Student: The binder, an antibody Fv, covers a surface where helices with exposed nonpolar side chains meet loops carrying arginines and aspartates. The target is tRNA 2-thiouridine synthesizing protein A from Actinomycetes.

Target sequence: MSPVVLDGGDRRCVLLLIELRKLTTTLPGGAVVHLIATDPAAPIDLPAWCHLTGHEYLGPVDGHDRPAYGVRVTAGATVTRADRPWHRSDV

Starting design: VH: QVQLQQSGAELVRAGSSVKMSCKASGYISDFNEDNWVKQRPGQGLEWIGYINTDFGSISYNEKFKGKTTLTVDRSSSTAYMQLRSLTSEDAAVYFCARFNVEVDDEGVIYTWSWGQGTTLTVSS VL: DIQMTQTTSSLSASLGDRVTISCRASQDIENYLNWYQQKPDGTVKLLIYYASDLASGVPSRFSGSGSGTDYSLTISNLEHEDIATYFCQQIISNPLTFGGGTKLEIK

This is the structural model for those sequences.
């Protein structure tokens, strides 16, 4: 099972997390994504995002010409987390 | 809406340091970046950097590395920017601006809220 | 670094006019572009995000368009309170960069 590569390039990590959220809703549980990201925020924000959403952070991964990080999709994670943590806090 | 209240105007001697603040109130969102922006009189806007108040990540514009330090106090929802080794080139208005991402059933909403600015004057 | 260029530094127009302010990026920014209004008193507010999405509380006479490297802000039916300087900003990659600004005056 080859990982799905999301080439984030030099894009800001927050924008890549939005794209990663979209991508992971289309993938089955157990699928692996390799996010290429040069933003130094990525190794900080990505583990936190995985914790928030229930996906598994795999850490840095080899095999790319730029820094890349692995995420394993957890079935149902986005649905549960989207119902709770992403609402505006003052409503 | 997020409201950002910045600390008052500063008059500071060249060669010293200054620390200014930006206090957030109102909405609490799941992802927040506190950005800092410099504007010299009659000139455009220049991005200094940001600090993520939730995940702890920091990014500096290379031009301002060594000049600036960004910090946050999460308990008071306050971001700080310290400028060191002040010169006349540092005299400017400094804005904080908060980038928020909110995700709901309809999609993703980006918001940007600006503080009122802090005027820094540097004396010789 | 992505350079943002607003080639028109100032504009004069009459009340009720329609004006268009241009902004060019040095590379594709994938619609990750904001427009800001800075009033003469120095206050700044967001007008448009993601190239064309109207920010909350902003009158519909403001609109944004464009893609790739070329973007525009259009202000219809100019009012006195539209006297301001308008900035574009890319938010796709660090360092975030602004256009040089376009100052709008009502004659």
């Amino acid at each position: 099972m080859s990982p799905v590569v999301l080439d984030g390039g030099d894009r800001r990590c927050v924008l890549l997390l939005i794209e990663l959220r979209k991508l992971t809703t289309t993938l089955p549980g157990g699928a692996v994504v390799h996010l290429i990201a040069t933003d130094p925020a990525a190794p900080i924000d990505l583990p936190a995002w995985c914790h928030l959403t229930g996906h598994e952070y795999l850490g840095p991964v080899d095999g790319h010409d730029r820094p890349a990080y692995g995420v394993r999709v957890t079935a149902g994670a986005t649905v549960t987390r989207a119902d709770r943590p992403w609402h505006r806090s003052d409503v | 809406q997020v409201q950002l209240q910045q600390s008052g105007a500063e008059l500071v001697r060249a060669g010293s340091s200054v620390k200014m603040s930006c206090k957030a109130s109102g909405y609490i969102s799941d992802f927040n970046e506190d950005n800092w922006v410099k504007q010299r009189p009659g000139q455009g806007l220049e991005w200094i950097g940001y600090i993520n108040t939730d995940f702890g990540s920091i990014s500096y514009n290379e031009k301002f590395k060594g000049k600036t330090t960004l910090t946050v106090d999460r308990s008071s929802s306050t971001a700080y920017m310290q400028l060191r080794s002040l010169t006349s080139e540092d005299a400017a208005v400094y804005f904080c601006a908060r980038f928020n991402v909110e995700v709901d059933d309809e999609g993703v909403i980006y918001t940007w809220s600006w503080g009122q600015g802090t005027t820094l004057t540097v004396s010789s | 670094d992505i350079q943002m260029t607003q080639t028109t530094s100032s504009l004069s127009a009459s009340l009720g006019d329609r004006v268009t302010i241009s902004c060019r990026a040095s590379q594709d920014i994938e619609n990750y572009l904001n427009w800001y209004q800075q009033k003469p008193d120095g206050t700044v507010k967001l007008l448009i995000y993601y190239a064309s999405d109207l920010a909350s509380g902003v009158p519909s006479r403001f609109s944004g368009s464009g893609s790739g490297t070329d973007y525009s802000l259009t202000i219809s039916n100019l009012e006195h309170e539209d006297i301001a300087t308008y900035f574009c900003q890319q938010i796709i990659s660090n360092p975030l960069t602004f256009g040089g600004g376009t100052k709008l005056e009502i004659k």

How do they fit together?

Tutor: Every structure and binding outcome here comes from computation, not experimental measurement. With each chain numbered sequentially, the heavy chain covers target V14, I18, D45, A48 and W86, and the light chain meets R11 and L15. Both touch target R12. Each variant is compared with the template, the best design so far.

Student: What does heavy-chain V to I at position 108 do?

Tutor: It is predicted to leave binding about the same. In CDR-H3, valine already rests against target I18. The longer isoleucine also reaches K22, to no clear advantage, so the template keeps valine.

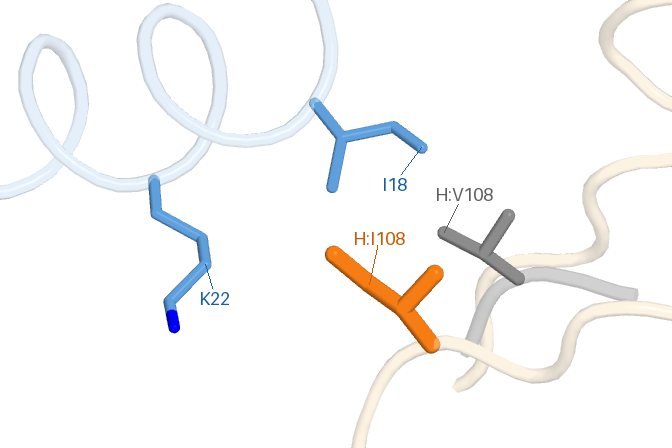
Heavy-chain V to I at position 108, with the old side chain gray, the new one orange, and target I18 and K22 blue. These views use one predicted model apiece and draw its polar contacts as dashes; only those that persist from model to model count as bonds in the text.

Student: And heavy-chain F to R at position 55?

Tutor: That is predicted to impair binding severely. The CDR-H2 phenylalanine lies against target L17, D45 and A48, while arginine meets A48 and W86. Heavy-chain Y50 and light-chain N94 gain hydrogen bonds to target D39, but these apparently cannot make up for putting a flexible, charged group on a largely nonpolar patch.

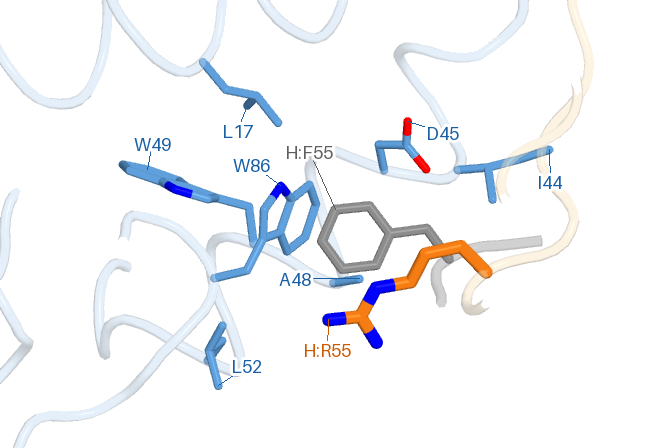
Heavy-chain F to R at position 55, with target L17, D45, A48 and W86.

Student: What about heavy-chain E to T at position 33?

Tutor: This change is predicted to impair binding greatly. The CDR-H1 glutamate forms a salt bridge with target R12, which short, neutral threonine cannot do. That loss is the likely cause, though the variant cannot be placed reliably on the target, leaving its contacts unknown.

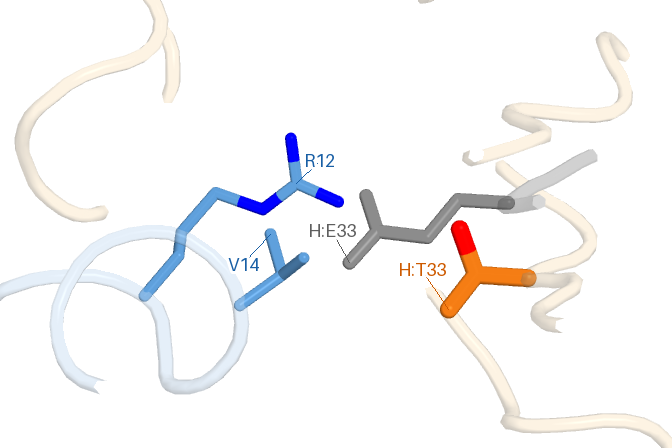
Heavy-chain E to T at position 33, with target R12 and V14.

Student: How does heavy-chain F to Y at position 55 fare?

Tutor: Tyrosine is predicted to impair binding. It keeps target A48 but loses L17 and D45, while heavy-chain V101 picks up target V14. Only a hydroxyl is added, so the site may accommodate extra length or polarity poorly.

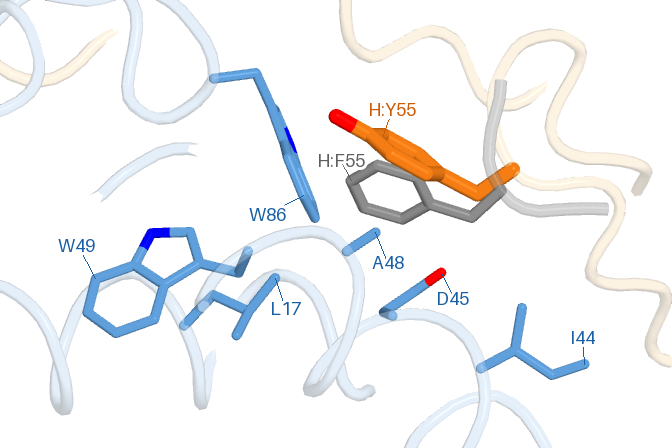
Heavy-chain F to Y at position 55, with target L17, D45 and A48.

Student: What happens with light-chain S to T at position 93?

Tutor: It is predicted to improve binding, and this variant becomes the template. Serine in CDR-L3 only grazes target D10 and R12, whereas threonine settles against D10, probably helped by its extra methyl. Elsewhere, heavy-chain Y27 gains a hydrogen bond to target R84, and heavy-chain Y110 meets target L15.

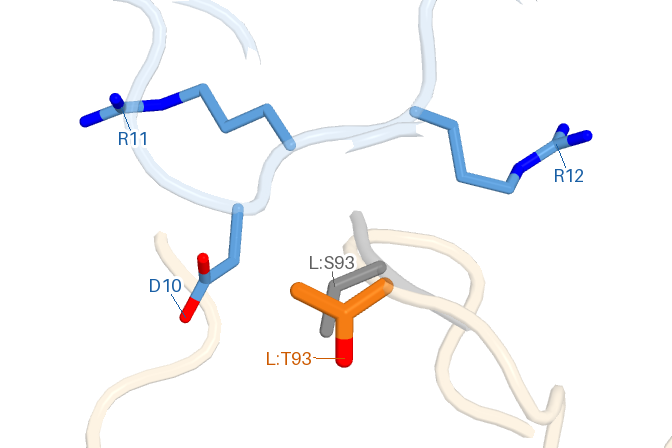
Light-chain S to T at position 93, with target D10, R11 and R12.

Student: And heavy-chain F to H at position 55?

Tutor: Histidine is predicted to impair binding. In this template, phenylalanine contacts target D45, A48, L52 and W86. Histidine keeps the first two and hydrogen-bonds to D45, but gives up L52 and W86. Broad nonpolar contact seems worth more here than a hydrogen bond.

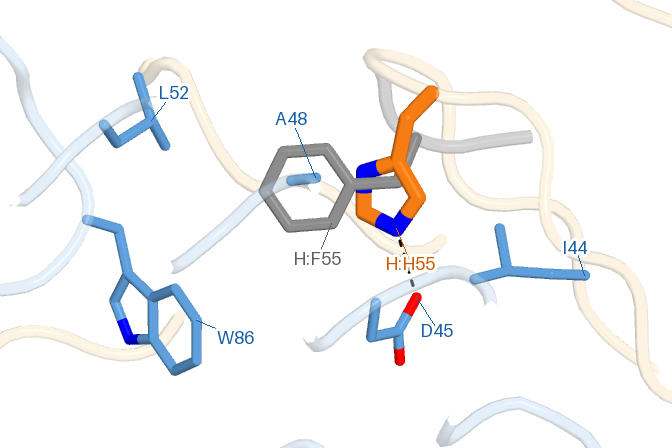
Heavy-chain F to H at position 55, with target D45, A48, L52 and W86.

Student: What does heavy-chain Y to F at position 110 do?

Tutor: Removing the hydroxyl is predicted to improve binding, so F110 joins the template. The CDR-H3 ring's contact shifts from target L15 to I18. Heavy-chain V101 gains target W86, while heavy-chain Y27 lets go of target R84. A wholly nonpolar side chain plausibly suits this greasy helix face better.

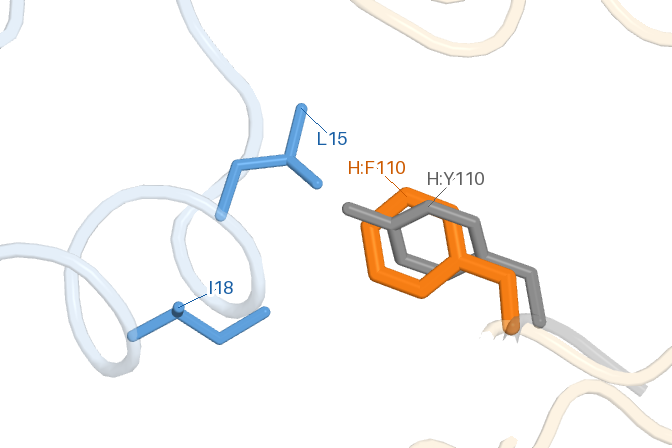
Heavy-chain Y to F at position 110, with target L15 and I18.

Student: How about heavy-chain V to I at position 103?

Tutor: Predicted binding hardly moves, and valine stays. Either residue in this CDR-H3 position touches target R21 and makes a backbone-to-backbone hydrogen bond with A82. Isoleucine adds target I18 and P85, a reminder that more contact need not mean a better design.

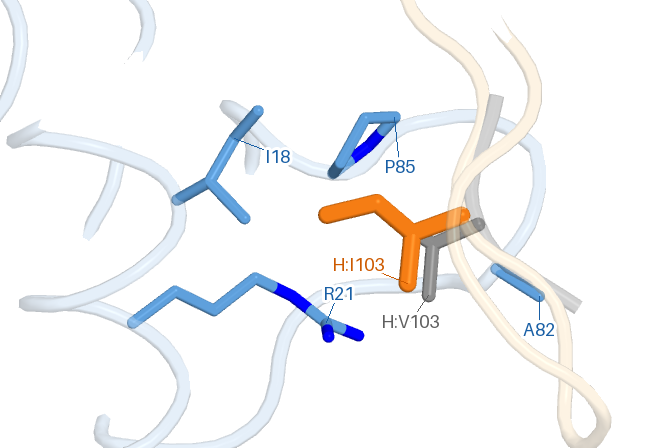
Heavy-chain V to I at position 103, with target I18, R21, A82 and P85.

Student: And heavy-chain F to M at position 110?

Tutor: Binding is predicted to stay much the same, so the template retains phenylalanine. The ring leans on target I18, while methionine only brushes L15 and I18. The contacts do not explain the tie; perhaps nonpolar character matters more than exact fit.

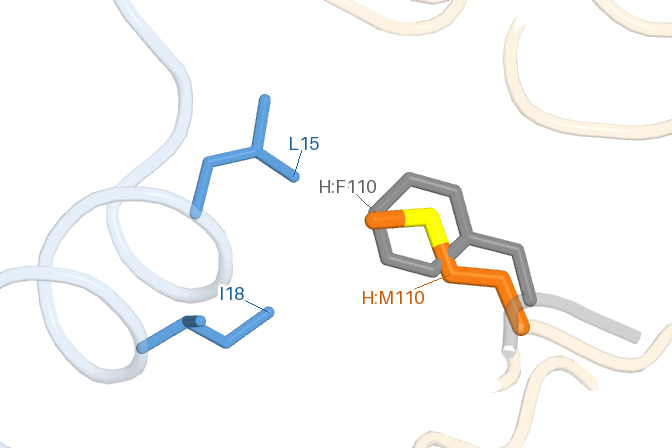
Heavy-chain F to M at position 110, with target L15 and I18.

Student: What comes of light-chain N to G at position 94?

Tutor: That change is predicted to impair binding sharply. The CDR-L3 asparagine lies along target R12, which glycine scarcely reaches. Heavy-chain F55, F99 and F110 also lose target L52, V14 and I18, respectively. Removing the side chain and loosening the backbone may unsettle the wider interface.

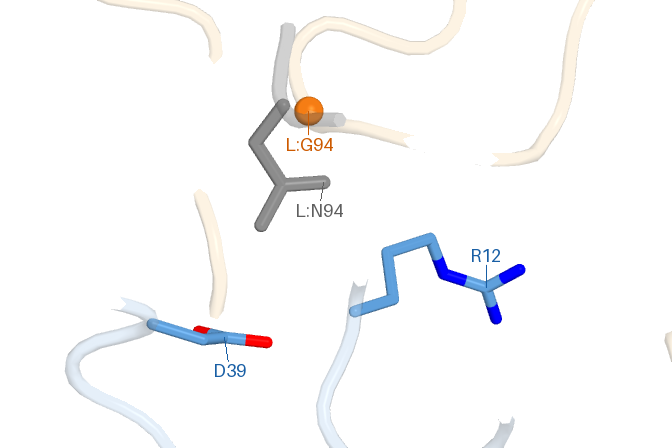
Light-chain N to G at position 94, with target R12 and D39.

Student: What about light-chain T to G at position 93?

Tutor: Glycine here is predicted to impair binding. Threonine's contact with target D10 disappears, leaving only a faint touch on R12. Since serine also ranks below threonine, the branched side chain's fit against D10 probably matters.

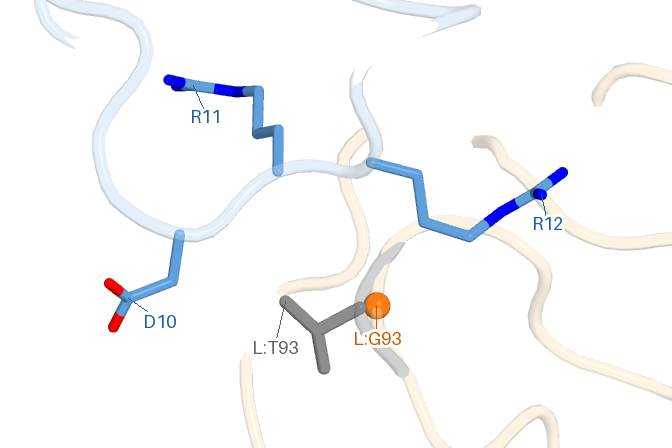
Light-chain T to G at position 93, with target D10, R11 and R12.

Student: How does heavy-chain F to K at position 110 fare?

Tutor: It is predicted to impair binding. Phenylalanine contacts target I18, but lysine finds no stable partner, and heavy-chain V101 and V108 lose I18 too. Flexible methionine is tolerated, which points to the charge as the likely problem beside this nonpolar surface.

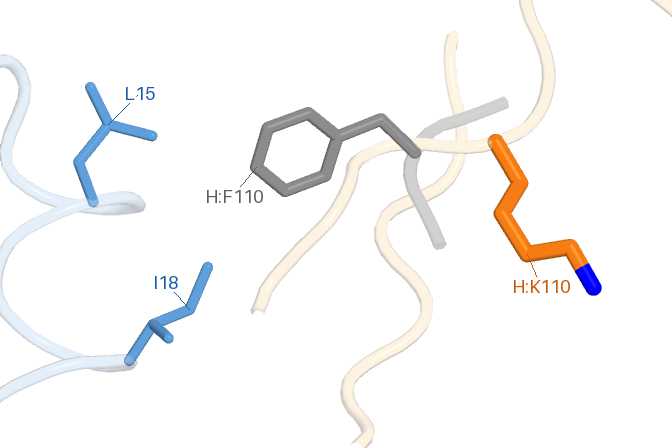
Heavy-chain F to K at position 110, with target L15 and I18.

Student: And heavy-chain N to Y at position 52?

Tutor: The larger residue is predicted to impair binding. In CDR-H2, asparagine just skims target D45, and tyrosine presses against it. However, heavy-chain D30 loses target H87 and heavy-chain F55 loses target L52, suggesting that the bulk disturbs its neighbours.

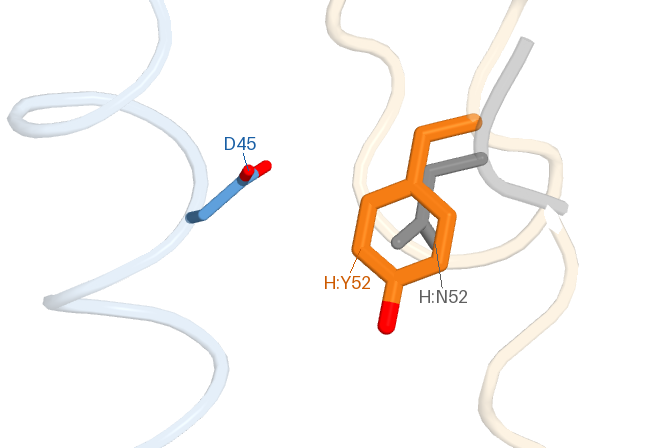
Heavy-chain N to Y at position 52, with target D45.

Student: What happens with heavy-chain F to Y at position 31?

Tutor: This change is predicted to improve binding and is carried into the template. Both rings sit against target V14 and W86, so the differences lie elsewhere in CDR-H1. Heavy-chain Y27 gains target D83, while heavy-chain D30 gains target P85 and a hydrogen bond to the W86 backbone. The hydroxyl may help indirectly, by adjusting how the loop sits.

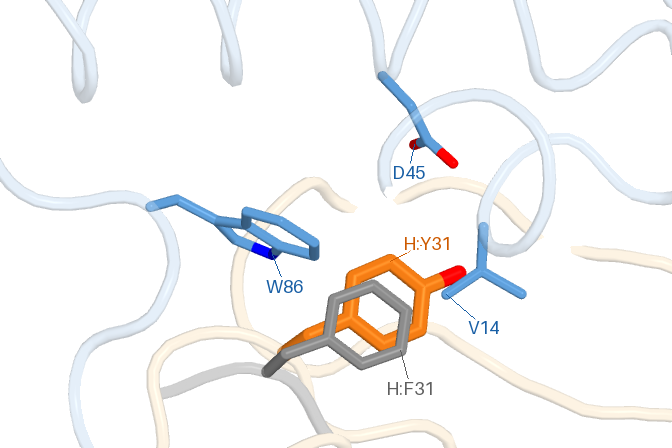
Heavy-chain F to Y at position 31, with target V14, D45 and W86.

Student: What does light-chain Y to G at position 32 do?

Tutor: Losing this CDR-L1 ring is predicted to impair binding severely. Tyrosine covers target L15, and glycine makes no lasting contact. Light-chain I92 picks up L15 but seems a poor substitute for a broad aromatic surface. Heavy-chain D30 also loses its hydrogen bonds to the backbone of target W86 and H87.

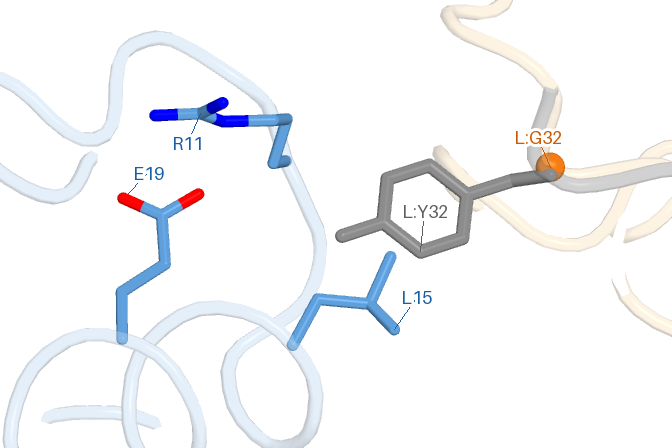
Light-chain Y to G at position 32, with target R11, L15 and E19.

Student: How about heavy-chain I to L at position 28?

Tutor: No real difference in binding is predicted, and isoleucine remains. In the template, this CDR-H1 residue only grazes target D83 and R84, and leucine holds no consistent contact, so there is probably little to lose.

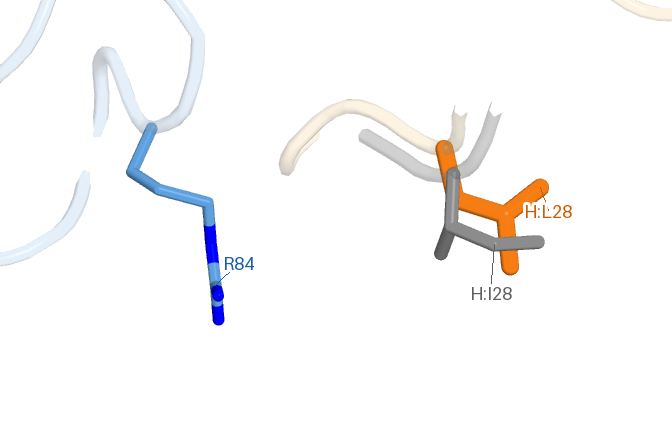
Heavy-chain I to L at position 28, with target R84.

Student: And heavy-chain E to V at position 102?

Tutor: Predicted binding is essentially unchanged, so the template stands. The CDR-H3 glutamate hardly reaches target A82, and valine has no regular partner. Heavy-chain Y27 loses target D83, and heavy-chain D30 loses packing against target R84 and P85, without evident cost.

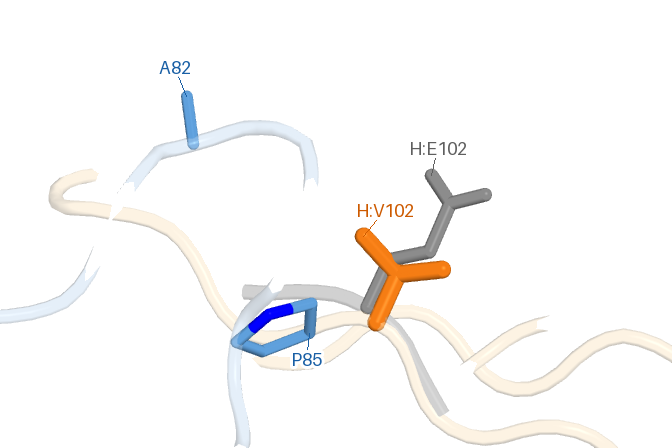
Heavy-chain E to V at position 102, with target A82 and P85.

Student: Which design ranks best overall?

Tutor: The one combining light-chain S to T at position 93, heavy-chain Y to F at position 110 and heavy-chain F to Y at position 31. Together these are predicted to improve binding greatly over the start, with a confidently modelled interface.

Its sequence is: VH: QVQLQQSGAELVRAGSSVKMSCKASGYISDYNEDNWVKQRPGQGLEWIGYINTDFGSISYNEKFKGKTTLTVDRSSSTAYMQLRSLTSEDAAVYFCARFNVEVDDEGVIFTWSWGQGTTLTVSS VL: DIQMTQTTSSLSASLGDRVTISCRASQDIENYLNWYQQKPDGTVKLLIYYASDLASGVPSRFSGSGSGTDYSLTISNLEHEDIATYFCQQIITNPLTFGGGTKLEIK

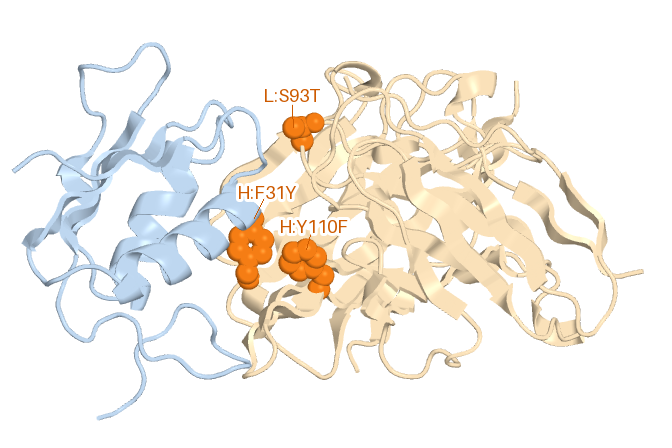
The whole final complex, with the target pale blue, the binder pale orange and side chains that differ from the start as orange spheres.

Student: So what does this target want from a binder?

Tutor: Around target R12, the predictions favor a salt bridge from heavy-chain E33, packing from light-chain N94, and light-chain T93 against nearby target D10. On the helices they favor rings: light-chain Y32 on target L15, heavy-chain Y31 on target V14 and the adjoining loop's W86, and heavy-chain F55 by target A48 and L52. Heavy-chain position 110 does best with nonpolar F or M.

They disfavor R, H or Y at heavy-chain 55, lysine at heavy-chain 110, bulky tyrosine at heavy-chain 52, losing the acid at heavy-chain 33, and glycine at light-chain 32, 93 or 94. The changes at heavy-chain 28, 102, 103 and 108 make little predicted difference.